The target was a DUF2017 domain-containing protein.

Target sequence: MIVAGRSGGEGVRLVLEAEEAMLLSELADQVDSVLLLGEADDPALGRLLPNAYPDDRAAAKEFERYTRDSLVDGKRQAAQRVRDATAVDDGDDAVVQIELDESEAWGWLTFLTDLRLILAERVGVVEEGEPDADETRDDYLRAAYEWAGFVQGSMLEVLDPIST

Starting antibody Fv, with heavy (H:) and light (L:) chains each numbered sequentially: VH: EVQLVESGGGLIQPGGSLRLSCAASGLTVSSLQMSWVRQAPGKGLEWVSVLYSNGRTSYAGSVKGRFTISRDNSKNTLYLQMNSLRAEDTAVYYCARFAILGGNSVWGQGTTVTVSS VL: DIQMTQSPSSLSASVGDRVTITCRASQSIGSSLNWYQQKPGKAPKLLIYAASSLKSGVPSRFSGSGSGTDFTLTISSLQPEDFATYYCQQYGLFSPYTFGPGTKVDIK

The two are predicted to dock like this:
Amino acid sequence: MIVAGRSGGEGVRLVLEAEEAMLLSELADQVDSVLLLGEADDPALGRLLPNAYPDDRAAAKEFERYTRDSLVDGKRQAAQRVRDATAVDDGDDAVVQIELDESEAWGWLTFLTDLRLILAERVGVVEEGEPDADETRDDYLRAAYEWAGFVQGSMLEVLDPIST
Amino acid sequence: EVQLVESGGGLIQPGGSLRLSCAASGLTVSSLQMSWVRQAPGKGLEWVSVLYSNGRTSYAGSVKGRFTISRDNSKNTLYLQMNSLRAEDTAVYYCARFAILGGNSVWGQGTTVTVSS
Amino acid sequence: DIQMTQSPSSLSASVGDRVTITCRASQSIGSSLNWYQQKPGKAPKLLIYAASSLKSGVPSRFSGSGSGTDFTLTISSLQPEDFATYYCQQYGLFSPYTFGPGTKVDIK
Repeated sequence: MIVAGRSGGEGVRLVLEAEEAMLLSELADQVDSVLLLGEADDPALGRLLPNAYPDDRAAAKEFERYTRDSLVDGKRQAAQRVRDATAVDDGDDAVVQIELDESEAWGWLTFLTDLRLILAERVGVVEEGEPDADETRDDYLRAAYEWAGFVQGSMLEVLDPIST
Repeated sequence: EVQLVESGGGLIQPGGSLRLSCAASGLTVSSLQMSWVRQAPGKGLEWVSVLYSNGRTSYAGSVKGRFTISRDNSKNTLYLQMNSLRAEDTAVYYCARFAILGGNSVWGQGTTVTVSS
Repeated sequence: DIQMTQSPSSLSASVGDRVTITCRASQSIGSSLNWYQQKPGKAPKLLIYAASSLKSGVPSRFSGSGSGTDFTLTISSLQPEDFATYYCQQYGLFSPYTFGPGTKVDIK
């Protein structure tokens, strides 16, 4: 994978191997599925959609539910854009080149944040947020977690090179 | 409610062809990974094929070259085209969506394919 | 490819018994494991996802534990409706989505 600034402007250019594009497409599909089909008590949804304040009024409950639905829709749209950008034809092994303007690139970063929150919940992140070292080599979901972090960090370096 | 309904099973002679259909409601097959799984009489579950959300396909070695998974987005329907059928293809065929990061795994009720002389 | 095994292949138990079923992967799969219940003539039903997460609507007598290569499904007090075959499934990001061979639980 190559992550670089766009020629002649702001934003990010991504060059993905076909397998990397397929991985992102499937992870985006899975994030969308958690948001659409996930159980209300799924701990991953609690991380994505935190309850800002306990509600003891009927009107306040309805207002909070409306806000939650808007957040879900936004997160689903971000995941769907990643899935669509990484779609390939069957048997196509060509590299996938993706040009993201600054707004699209920040949408991808939002998706990667959501993905990493879900993956961290599934791979059993310990109290201090550090996974067991022995499990990282043999766990496909942990490998996806680490890889998504690398992609996110690389994009941030292009978009905000001053950021710490 | 999310639902998957298979159809197209039946009795067929060896070497014959069938097309299985899986009609979906409450979810969109064009945006989700979908699989076919089969279960021979008295046996365990065997994954058969997957259509990934990006359009790529994969097949179990025992069916590769004979079976083709596809979808029709306008009908929200997944298909399994089965050619050159063999007696060992006799099974209940399920369409399924697996929860890989969590959420709900969805299965149809199955359609029976019997390959016999 | 990752091979999945289950033990025992079958067992007989009485109502109220604690039942333990094990599943082993040929290489580490972290927490990427589902447990299914299947009754005769029915599609499999998801019980546990991510090794230990109980699906909503599944009775609390079911629990899952383990990570890496060794996983356990426990039924703390067997009920008449729990007589079924139980399958583990490895679900990596890509196929094959390997199933264990199943464990049949019969009434004693």

All structures and effects on binding were computed rather than measured.

## Step 1: H:R97E

Following H:R97E, predicted binding to the target was reduced. H:Arg97, in CDR-H3, had formed a salt bridge with Asp29 and a hydrogen bond to Ser33, both in a target helix (target residues carry no prefix). Glutamate kept only the hydrogen bond, and its negative charge probably sat poorly near Asp29. The starting design remained the incumbent.

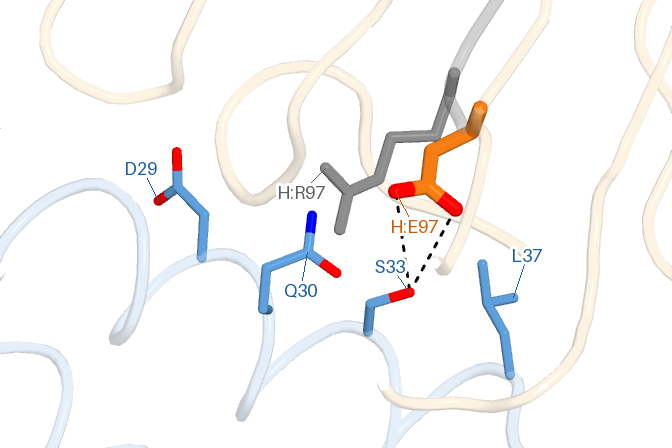
H:R97E near Asp29, Gln30 and Ser33, with the old side chain gray, the new one orange and target residues blue. Only one of the repeated predictions is pictured each time, with dashes for its possible hydrogen bonds; the text follows the consensus of the predictions, so the two can differ.

## Step 2: H:G102I

The H:G102I variant's predicted affinity decreased sharply. H:Gly102, in CDR-H3, had only grazed Val34 and Arg122. With isoleucine, the complex could not be modelled with confidence, leaving no reliable contacts to interpret. A branched side chain may have crowded the site or restricted a loop that relied on glycine's flexibility. The substitution was dropped.

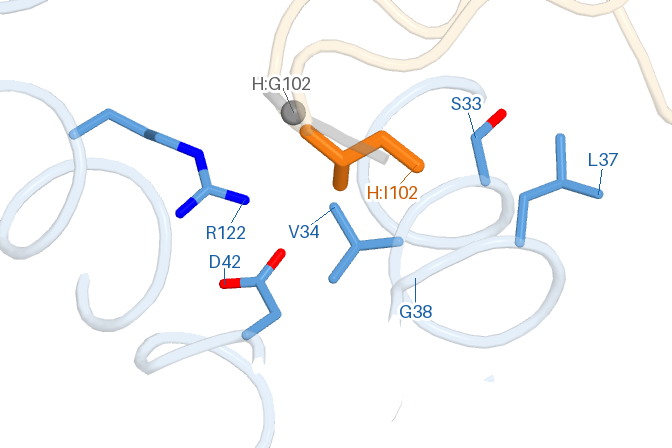
H:G102I with target residues including Val34, Leu37 and Arg122.

## Step 3: L:F94L

For L:F94L, modelled affinity improved. L:Phe94, in CDR-L3, had rested against Met22, Leu23 and Glu26. Leucine kept the hydrophobic contacts with Met22 and Leu23 but left Glu26, while H:Leu101 gained contact with Leu141. The smaller aliphatic side chain may have let the neighbouring loops settle more closely. This variant became the incumbent.

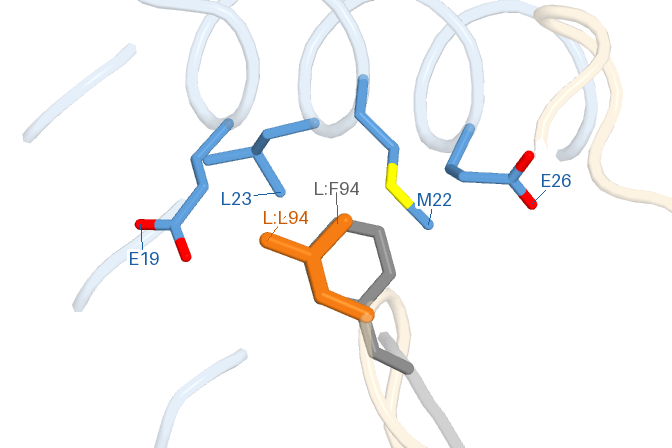
L:F94L beside Met22, Leu23 and Glu26.

## Step 4: H:G102L

Variant H:G102L was predicted to be affinity-lowering. Where the CDR-H3 glycine had skimmed Ser33, Val34 and Arg122, leucine packed against Val34 and Leu37. However, H:Ser31 lost its hydrogen bonds to Gln80 and Arg83, and H:Tyr52 lost contact with Glu26. As with isoleucine, added bulk seemed to disturb the wider fit, so glycine stayed.

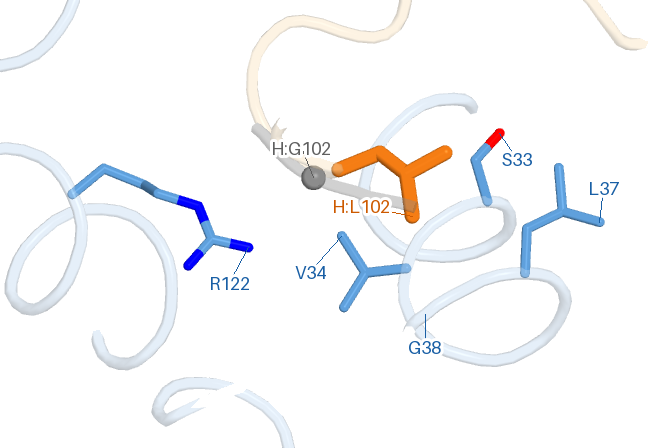
H:G102L near Ser33, Val34, Leu37 and Arg122.

## Step 5: H:Q33T

In the H:Q33T variant, computed binding was stronger than in the incumbent. Like the CDR-H1 glutamine it replaced, threonine hydrogen-bonded to Glu26, packed against it and bonded to Asp29 through its backbone. The gains lay elsewhere, as H:Arg97 packed against Ser33 and the H:Gly102 backbone hydrogen-bonded to it. A shorter side chain doing the same job perhaps let CDR-H3 approach the helix. The substitution was carried forward.

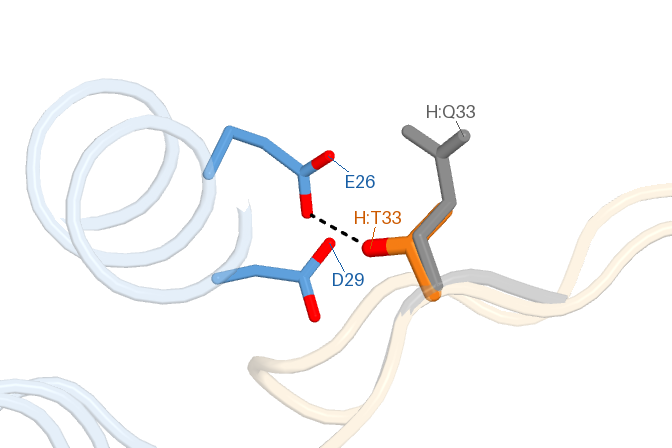
H:Q33T beside Glu26 and Asp29.

## Step 6: H:T33S

Following H:T33S, binding was predicted to weaken. Serine preserved the hydrogen bonds to Glu26 and Asp29 but no longer packed against Glu26. Serine is threonine without its methyl group, so the comparison suggested that this position needed some nonpolar surface as well as a hydrogen-bond donor. Threonine was retained.

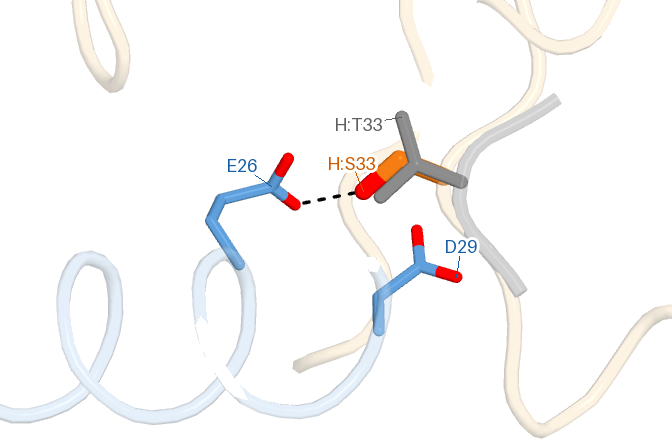
H:T33S beside Glu26 and Asp29.

## Step 7: H:Y52K

The H:Y52K variant's expected affinity decreased. The ring of H:Tyr52, in CDR-H2, had lain against Met22 and Glu26. Lysine could in principle have paired with Glu26, but it made no lasting target contact, and neighbouring H:Ser53 lost its hydrogen bond to the Ser25 backbone and its packing on Asp29. The flat ring probably supplied support that a flexible chain could not, and tyrosine stayed.

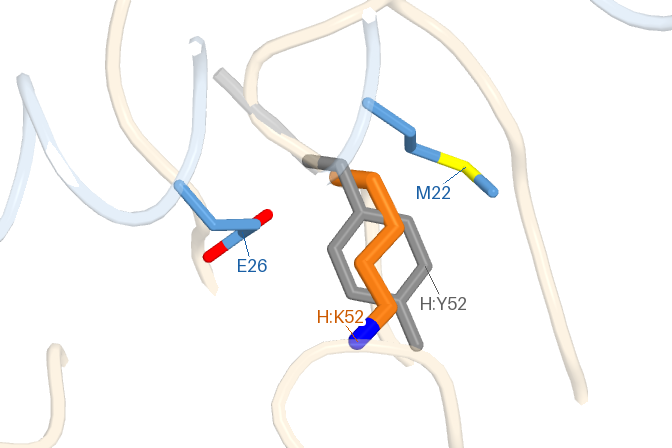
H:Y52K near Met22 and Glu26.

## Step 8: H:L101Y

For H:L101Y, predicted affinity was severely compromised. H:Leu101, in CDR-H3, had nestled among Gln30, Ile118, Leu119 and Leu141, with its backbone hydrogen-bonded to Gln30 and Arg122. Tyrosine kept those bonds and still touched Gln30 and Leu141, but lost Ile118 and Leu119. This largely hydrophobic pocket between helices apparently suited leucine better than a long, rigid ring with a polar tip. The incumbent stood.

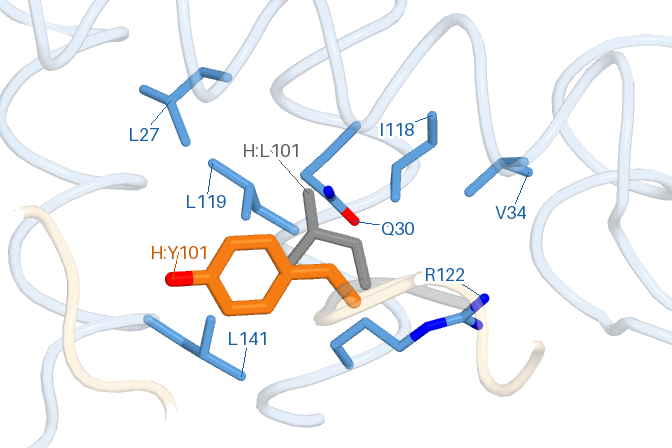
H:L101Y among Gln30, Ile118, Leu119, Arg122 and Leu141.

## Step 9: H:F98G and L:S32R

The variant combining H:F98G and L:S32R was predicted to be affinity-lowering. In CDR-H3, H:Phe98 had made a backbone hydrogen bond to Gln30, which glycine scarcely reached. In CDR-L1, serine had only brushed Tyr140 and Leu141, whereas arginine packed against both and formed a salt bridge with Asp138. A looser CDR-H3 may have outweighed those gains, but neither substitution was tested alone, so neither could be blamed. Both were dropped.

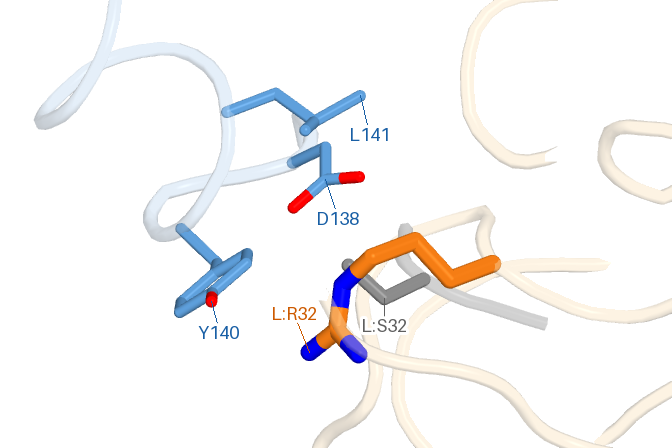
L:S32R beside Asp138, Tyr140 and Leu141.

## Step 10: H:N54E

In the H:N54E variant, modelled binding was weaker than in the incumbent. H:Asn54, in CDR-H2, had packed against Met22 and Ser25 and made backbone hydrogen bonds to Ser25 and Val88. Glutamate kept Met22 and the Val88 bond, and added packing on Val88, but lost Ser25. H:Ser53 also lost hydrogen bonds to Ser25 and Glu26. The longer, charged side chain probably shifted the loop off this acidic helix, and asparagine was kept.

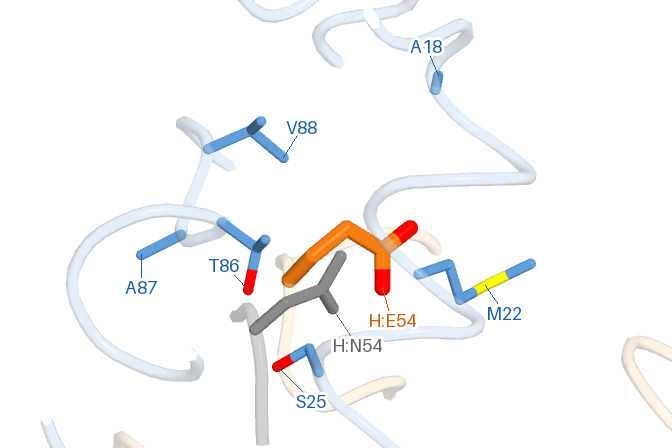
H:N54E near Met22, Ser25 and Val88.

## Step 11: H:L32R

Following H:L32R, predicted binding was enhanced. H:Leu32, in CDR-H1, had made only glancing contact with Asp29, Asp32 and Arg83. Arginine formed salt bridges with both aspartates, packed against Asp29 and hydrogen-bonded to Ser33. These gains apparently outweighed the nearby positive charges of Arg76 and Arg83, along with the loss of contacts that H:Thr33, H:Tyr52 and H:Ser53 had made with Glu26. This variant became the incumbent.

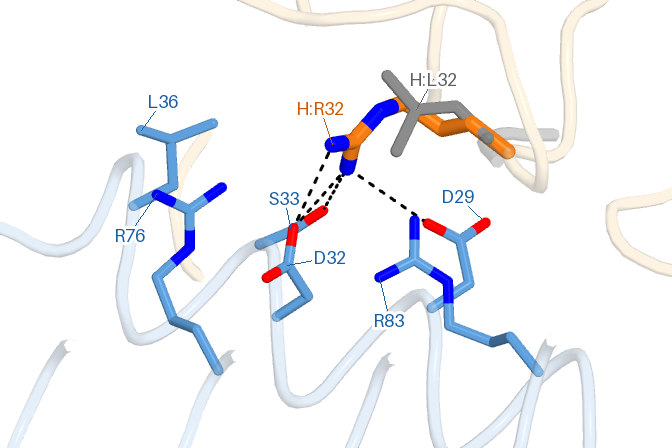
H:L32R among Asp29, Asp32, Ser33, Arg76 and Arg83.

## Step 12: H:R32N

The H:R32N variant's computed affinity fell steeply. Asparagine, short and neutral, gave up the salt bridges and the Ser33 hydrogen bond, and hardly reached Asp29. H:Ser53 and H:Asn54 also lost hydrogen bonds to Ser25. Together with the earlier leucine, this suggested that the acidic patch rewarded reach and positive charge, and that polarity alone was not enough. Arginine stayed.

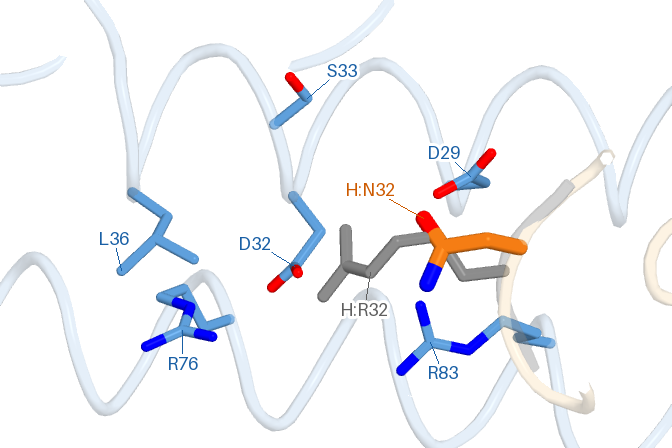
H:R32N near Asp29, Asp32 and Ser33.

## Step 13: H:I100F

For H:I100F, predicted affinity was essentially unaltered. At this CDR-H3 position, isoleucine and phenylalanine both packed against Gln30 and hydrogen-bonded to it through the backbone. H:Thr33 and H:Tyr52 regained contact with Glu26, while H:Arg32 lost its Asp29 packing and Ser33 bond. The site seemed to tolerate either hydrophobic shape, and the incumbent kept isoleucine.

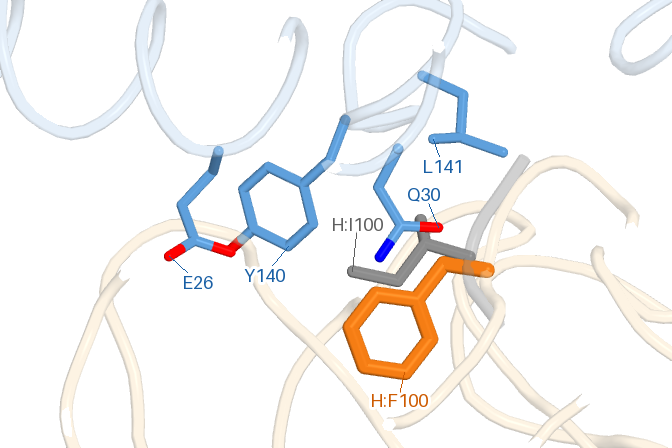
H:I100F near Glu26, Gln30, Tyr140 and Leu141.

## Step 14: H:R56K and H:R97L

The variant combining H:R56K and H:R97L was predicted to be affinity-enhancing. In CDR-H2, lysine preserved arginine's salt bridge with Asp93 in a target loop, and added Val88 packing and a hydrogen bond to the Asp92 backbone. In CDR-H3, H:Leu97 gave up arginine's bonds to Asp29 and Ser33 and only brushed Ser33 and Leu37. Elsewhere, H:Leu27 met Leu36 and H:Asn104 bonded to the Leu37 backbone.

With H:Arg32 now pairing with Asp29, H:Arg97 may have become dispensable, and leucine, unlike the glutamate of step 1, brought no repelling charge. The contributions of the two substitutions could not be separated, and both were kept.

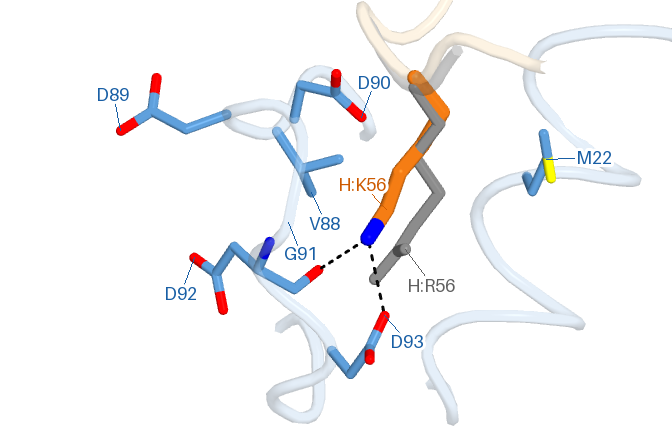
H:R56K beside Val88, Asp92 and Asp93.

## The resulting design

The best design overall carried H:L32R, H:Q33T, H:R56K, H:R97L and L:F94L. Its interface was modelled with confidence, and its predicted binding was far stronger than at the start.

Final sequence: VH: EVQLVESGGGLIQPGGSLRLSCAASGLTVSSRTMSWVRQAPGKGLEWVSVLYSNGKTSYAGSVKGRFTISRDNSKNTLYLQMNSLRAEDTAVYYCALFAILGGNSVWGQGTTVTVSS VL: DIQMTQSPSSLSASVGDRVTITCRASQSIGSSLNWYQQKPGKAPKLLIYAASSLKSGVPSRFSGSGSGTDFTLTISSLQPEDFATYYCQQYGLLSPYTFGPGTKVDIK

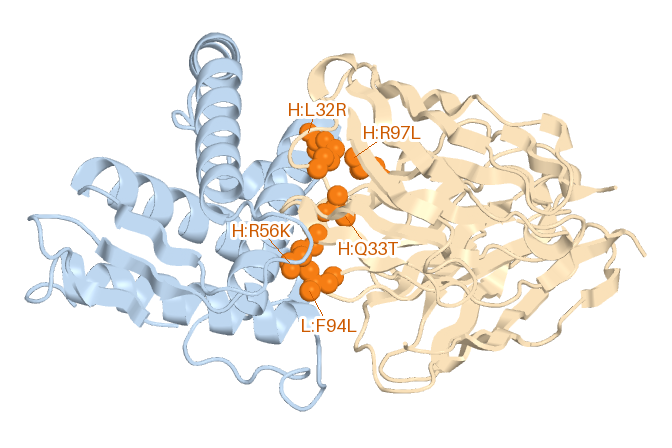
The whole final complex, with the target pale blue, the binder pale orange and side chains that differ from the start as orange spheres.

## What the predictions favored

The interface centred on the target helix running from Met22 to Leu37. The predictions favored a long, positive side chain at H:32 to meet Asp29 and Asp32, and threonine at H:33 to both bond with and pack against Glu26. Around Met22, they favored tyrosine at H:52, neutral asparagine at H:54 and leucine at L:94. A basic residue at H:56 consistently paired with Asp93.

In CDR-H3, they favored leucine at H:101 for the pocket by Ile118 and Leu119, glycine at H:102, and backbones bonded to Gln30, with either isoleucine or phenylalanine tolerated at H:100. Leucine at H:97 was supported only alongside H:Arg32 and H:Lys56.

They disfavored glutamate at H:54 or H:97, lysine at H:52, tyrosine at H:101, bulk at H:102, and shortening H:32 to asparagine or H:33 to serine. New local contacts often came with losses elsewhere, so the predictions favored side chains that suited their own site while preserving the fit of the other loops.